The target is a RidA family protein from Alphaproteobacteria.

Target sequence: MITRHRKARTLYGAVEHNGVLYLAGHAASDLNGGMKEQTRETCAKIEALLKELGSDKTKLLSARIYLSDMSRKEEMNEAWMEWLDEADLPSRATIGGADLGDPKRLIEIVVIAAKD

Starting minibinder sequence: SKSYTAEVEENGEVQLGDIIVKVDLKNKKATMKRAGKEYILEPIKPSAYDDDGFPVFKSKEKVKDKDGKKYVVYLIIWKNDEGKTKLFLALFN

Co-folded model of the target and the binder:
């Protein structure tokens, strides 16, 4: 059974199937911050949605991280490791050179997490 | 980092351990109180490209705990599928 959560105009914030949550991409609202600050806010938004849906950040399976500028990857990594324990790290890919719409948007993250 | 989640009235308050969060969502206002000091949480204007729909507030100044450790604070608010107002408070050192 497929369950859809957090309806928006053109997507759902999360889709649930077989105990797995597929989240929409998330990005910071405060675009005046640098990569570290935008990563922190993005992770907070992801964690908020996971907890609402009965999951948490220890259950991340996969992350796709899109950066506007790959040279800022280590700033992102600093916030990422501040957020997660090493034992709970998901698989991950980082893609740079992404057009994220707003020129001040530095990062967008798409995660998949276990629920059960 | 540390985080809290709760249900809250659109014009109300909630206690989260040693933190009190007050919200007035109609007027886009939020504050938090910790260790005897009150802090303004400023609303963040969303980008035209934002699809997630999360109202976000950010601490105007770093928030101290009882030991003097300083945090940047984000408050994220949404309505869940049952129409209840939920919040998530995240503190970053």

All structures and effects described here are computed predictions, and none has been measured.

## Mutant 1: positions 78 and 92

Changing binder tryptophan 78 to lysine and phenylalanine 92 to glutamate is predicted to diminish binding greatly, so the starting design remains the reference. There, Trp78 lies against target Arg6, Ala48 and Glu52, and Phe92 against target Arg40 and Ala44. The mutant cannot be placed reliably on the target. Charged groups probably cover the two alanines poorly, although the effects of the edits are not separated.

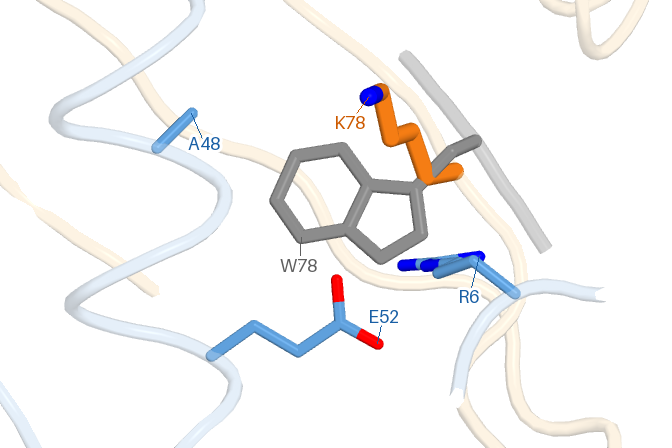
Tryptophan 78 to lysine, with the old side chain in gray, the new one in orange, and target Arg6, Ala48 and Glu52 in blue. The close-ups each come from a single predicted structure, whose polar contacts are dashed; the description keeps to bonds found in a majority of the models.

## Mutant 2: position 52

Aspartate 52 to threonine leaves predicted binding essentially unchanged and is not kept. In a binder loop, Asp52 forms a salt bridge with target Lys45, whereas threonine only grazes target Gly25. The salt bridge appears dispensable, though contacts gained elsewhere may compensate.

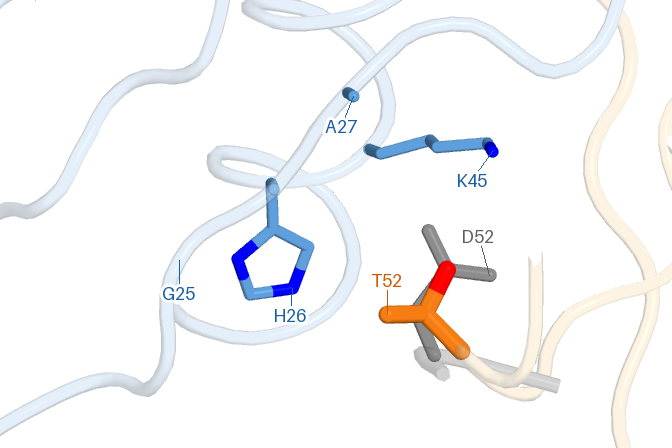
Aspartate 52 to threonine, with target Gly25, His26, Ala27 and Lys45.

## Mutant 3: positions 54 and 88

The calculation strongly disfavors phenylalanine 54 to tryptophan combined with phenylalanine 88 to lysine. In the reference, Phe54 touches target Arg6 and Lys45, while Phe88 covers Ala44, Glu47 and Ala48 on a target helix. No dependable complex emerges for the mutant. A charge over the alanines, extra bulk at position 54, or both could be responsible.

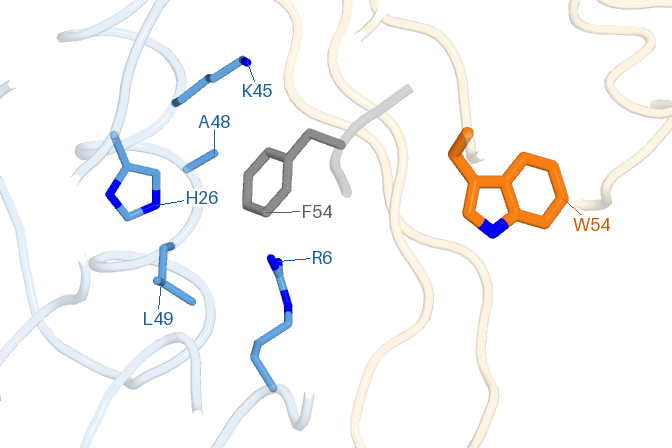
Phenylalanine 54 to tryptophan, overlaid on the reference pose, with target Arg6, His26, Lys45, Ala48 and Leu49.

## Mutant 4: position 88

Phenylalanine 88 to valine is predicted to diminish binding. The smaller side chain still reaches target Ala48 but loses Ala44 and Glu47. Hydrophobic character alone seems insufficient at this strand position without the reach of the ring.

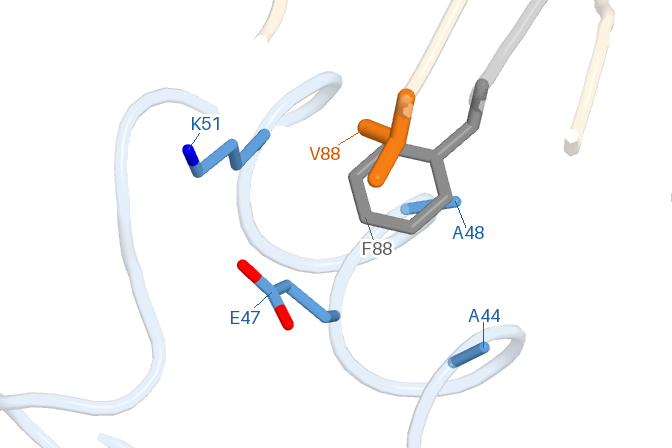
Phenylalanine 88 to valine, with target Ala44, Glu47, Ala48 and Lys51.

## Mutant 5: positions 80 and 92

Together, asparagine 80 to histidine and phenylalanine 92 to lysine are heavily disfavored by the calculation. They replace a hydrogen-bond partner of target Glu52 and the ring beside target Arg40 and Ala44. Lysine may be repelled by Arg40, but the mutant's placement is too uncertain to reveal new contacts or implicate either edit.

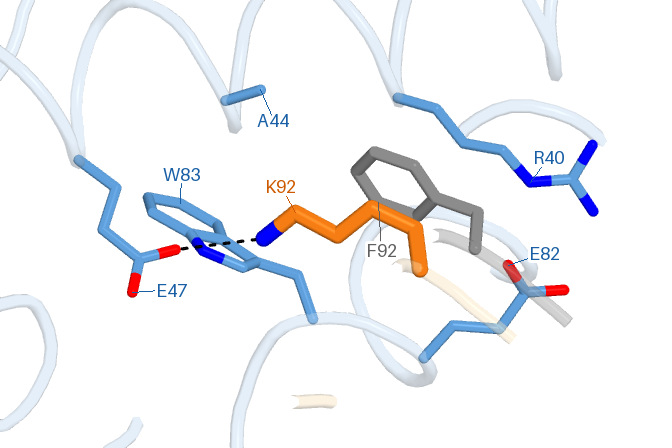
Phenylalanine 92 to lysine, with target Arg40, Ala44, Glu47, Glu82 and Trp83.

## Mutant 6: position 5

Threonine 5 to phenylalanine is predicted to boost binding greatly, and this mutant becomes the reference. Thr5, on the binder's first strand, has no consistent target contact, whereas the ring rests against target Lys51 and Glu52. Binder Asn80 also gains packing with that glutamate. The ring probably extends the interface by covering the nonpolar stems of the two charged side chains.

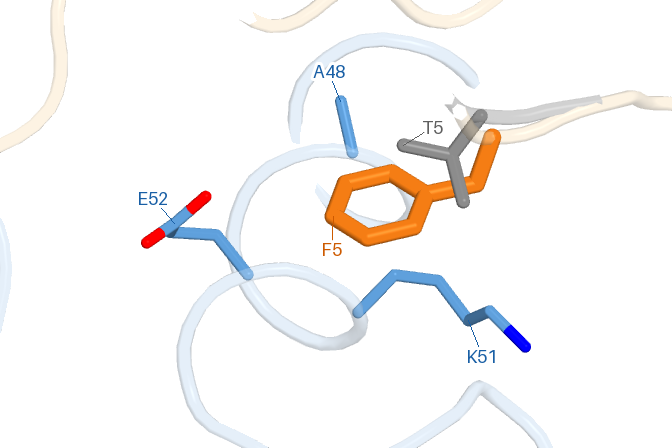
Threonine 5 to phenylalanine, with target Ala48, Lys51 and Glu52.

## Mutant 7: position 88

With Phe5 now in the binder, phenylalanine 88 to valine is strongly disfavored by the calculation. Valine again keeps target Ala48 and gives up Ala44 and Glu47. The added ring evidently does not substitute for the one at position 88.

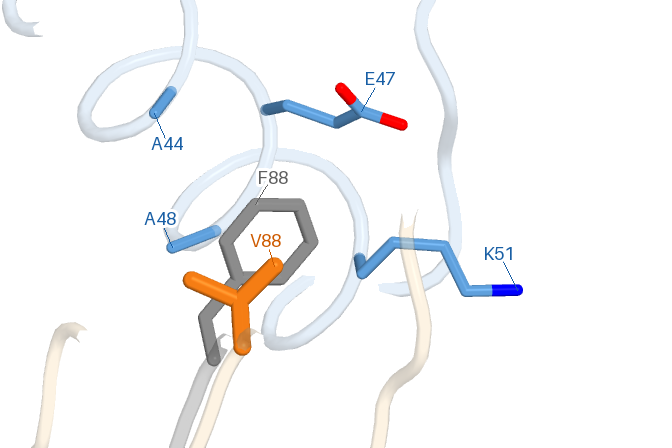
Phenylalanine 88 to valine, beside target Ala44, Glu47, Ala48 and Lys51.

## Mutant 8: positions 5 and 79

Phenylalanine 5 to aspartate, paired with lysine 79 to tryptophan, sharply diminishes predicted binding. Asp5 trades packing against target Lys51 and Glu52 for a salt bridge to Lys51, and binder Asn80 loses its hold on that glutamate. Neither residue at position 79 consistently touches the target, so loss of the Phe5 ring is the likelier cause, though it is not isolated.

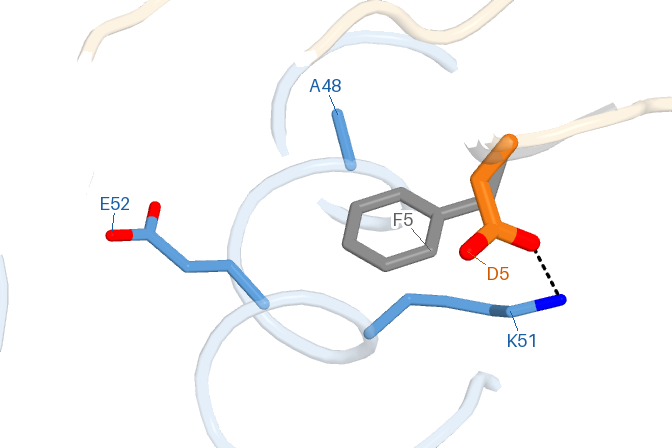
Phenylalanine 5 to aspartate, with target Ala48, Lys51 and Glu52.

## Mutant 9: position 88

The calculation disfavors phenylalanine 88 to tyrosine. Tyrosine preserves the packing with target Ala44, Glu47 and Ala48 and adds a hydrogen bond to Glu47, so the contacts do not explain the result. Removing water from the hydroxyl may cost more than the bond returns.

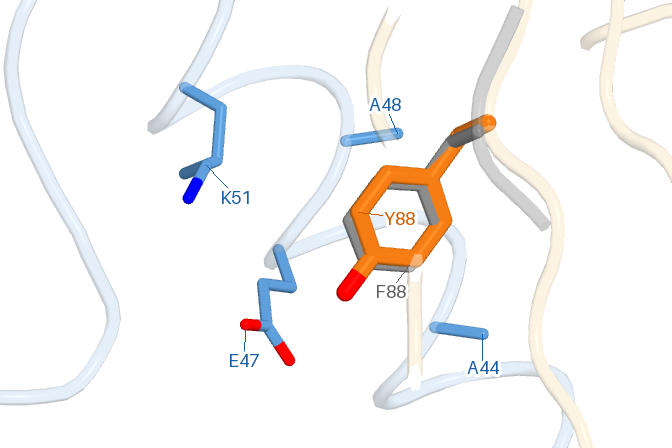
Phenylalanine 88 to tyrosine, with target Ala44, Glu47, Ala48 and Lys51.

## Mutant 10: position 44

Isoleucine 44 to glutamine is expected to diminish binding. Ile44 sits against Ser29 and Asp30 in a target loop, and glutamine retains only Asp30. Although this loop is polar, a branched hydrocarbon seems to fit its surface better than a flexible amide.

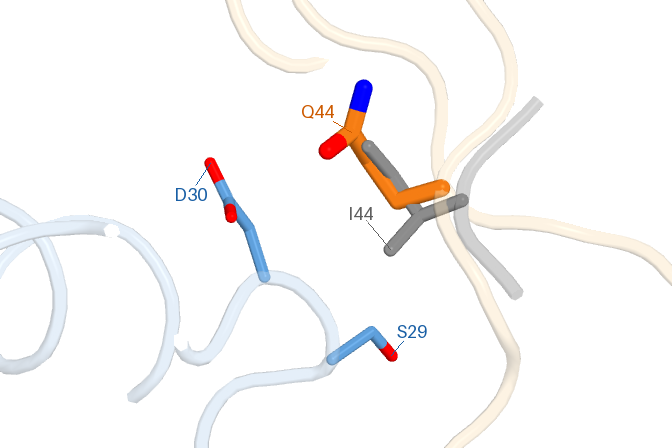
Isoleucine 44 to glutamine, with target Ser29 and Asp30.

## Mutant 11: positions 56 and 80

Predicted binding is greatly diminished by valine 56 to tryptophan with asparagine 80 to histidine. Trp56 loses valine's contact with target Ser29, and His80 touches target Glu52 without asparagine's hydrogen bond. Binder Tyr49 also loses its packing with target Gly101 and Asp102, suggesting a wider disturbance that either edit could cause.

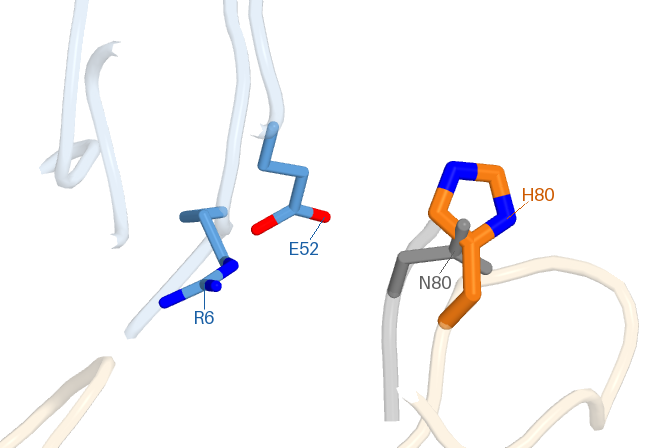
Asparagine 80 to histidine, with target Arg6 and Glu52.

## Mutant 12: position 92

On its own, phenylalanine 92 to glutamate is disfavored by the calculation. Glutamate lies against target Arg40, as the ring does, but brings a negative charge close to target Glu82. With both charges nearby, this site may be best served by a neutral side chain.

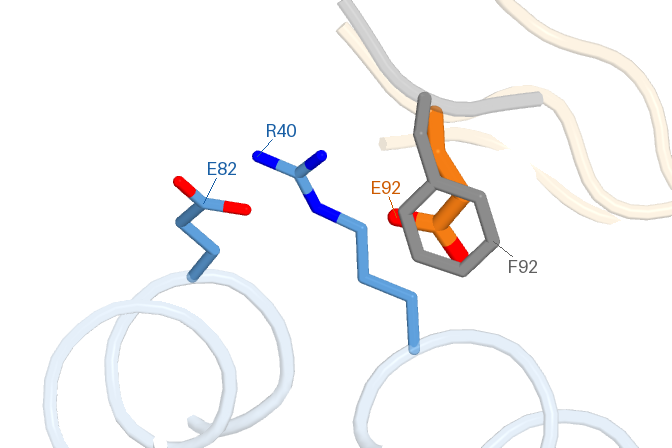
Phenylalanine 92 to glutamate, with target Arg40 and Glu82.

## Mutant 13: positions 49 and 76

Changing tyrosine 49 to asparagine and isoleucine 76 to valine is predicted to diminish binding. Tyr49 rests on target Gly101 and Asp102, which asparagine merely brushes. Val76 keeps target Ala44 but exchanges Lys45 for Ala48. Both side chains shrink, and reduced coverage at either site could account for the decline.

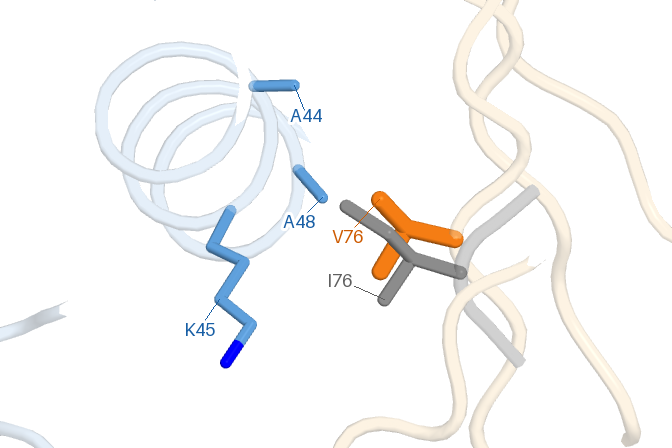
Isoleucine 76 to valine, with target Ala44, Lys45 and Ala48.

## Mutant 14: position 80

The calculation disfavors asparagine 80 to arginine. A salt bridge replaces the hydrogen bond to target Glu52, but binder Lys86 loses its own bridge to that residue, and binder Asp81 loses a hydrogen bond to the backbone of target Arg6. Arginine thus appears to displace existing interactions.

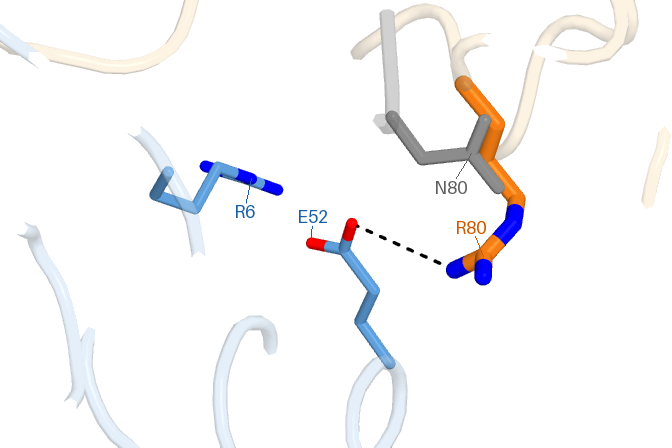
Asparagine 80 to arginine, with target Arg6 and Glu52.

## Mutant 15: positions 44 and 90

Combining isoleucine 44 to glutamine with alanine 90 to isoleucine diminishes modelled binding. Gln44 again loses target Ser29, while Ile90 packs against target Ala44, which alanine hardly reaches. Since the glutamine edit is disfavored alone, the added packing apparently fails to offset it.

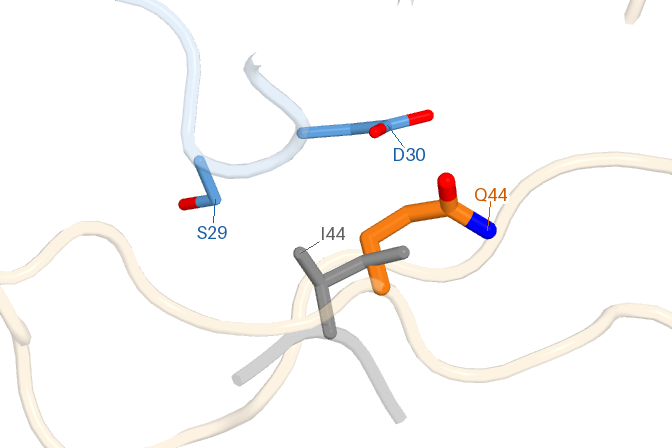
Isoleucine 44 to glutamine, beside target Ser29 and Asp30.

## Mutant 16: positions 52 and 88

Aspartate 52 to alanine with phenylalanine 88 to lysine is strongly disfavored by the calculation, which finds no reliable arrangement of the complex. In this reference, Asp52 only skims target His26 and Lys45, whereas Phe88 covers target Ala44, Glu47 and Ala48. The other mutants at position 88 point to lysine as the probable cause, without isolating it.

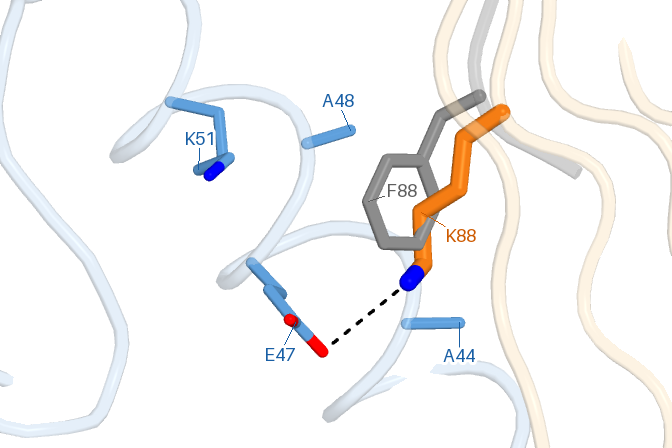
Phenylalanine 88 to lysine, with target Ala44, Glu47, Ala48 and Lys51.

## Mutant 17: positions 8 and 78

Valine 8 to isoleucine with tryptophan 78 to methionine is predicted to boost binding, and both edits are kept. Position 8 has no stable target contact before or after. Met78 retains tryptophan's contacts with target Ala48 and Glu52 but releases Arg6, which gains a hydrogen bond to the backbone of binder Asp52. Binder Tyr49 and Phe54 also gain contact with target Pro103 and His26, respectively. The slimmer methionine may let this binder loop settle closer, but the credit belongs to the pair.

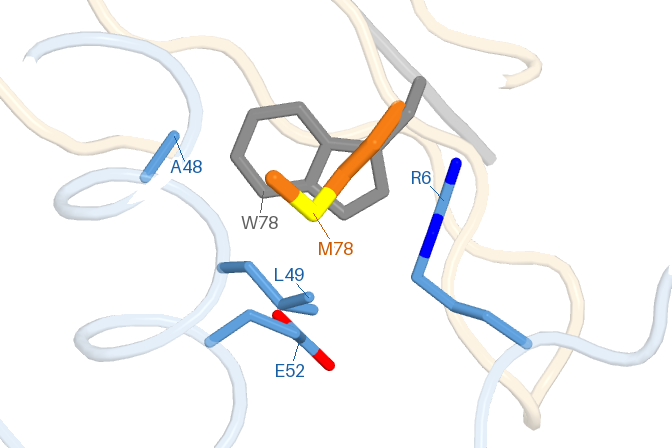
Tryptophan 78 to methionine, with target Arg6, Ala48, Leu49 and Glu52.

## Final design

Mutant 17 is the best design overall and is predicted to bind far better than the start. It carries threonine 5 to phenylalanine, valine 8 to isoleucine and tryptophan 78 to methionine, and its interface is modelled with confidence.

Final sequence: SKSYFAEIEENGEVQLGDIIVKVDLKNKKATMKRAGKEYILEPIKPSAYDDDGFPVFKSKEKVKDKDGKKYVVYLIIMKNDEGKTKLFLALFN

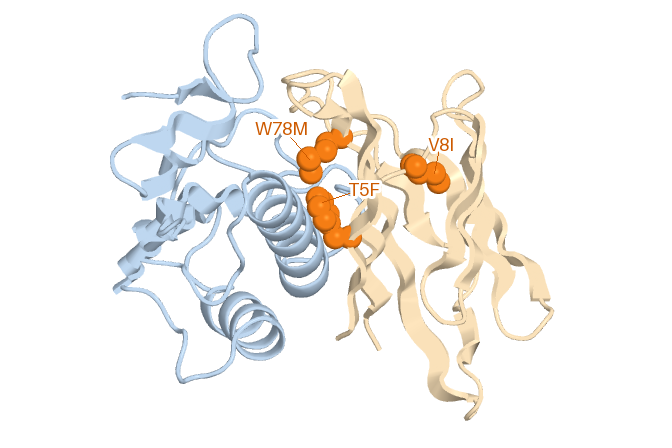
The final complex, with the target in pale blue, the binder in pale orange and side chains that differ from the start as orange spheres.

## What the predictions favor

The predictions favor a nonpolar binder surface along the target helix from Arg40 to Glu52, with phenylalanine at binder positions 5, 88 and 92. Isoleucine 76 and methionine 78 complete this surface, although their support comes from paired edits. At the target's loops, the favored binder keeps a branched hydrocarbon at position 44 and, less certainly, Val56 and the aromatic Tyr49 and Phe54. Binder Asn80 and Lys86 together supply polar partners for target Glu52.

The calculations argue against replacing the interface rings with charged residues, shrinking Phe88 or adding a hydroxyl to it, placing glutamine at position 44, and enlarging Asn80. A new hydrogen bond or salt bridge is not enough to boost predicted binding, particularly when it costs packing or displaces an existing partner.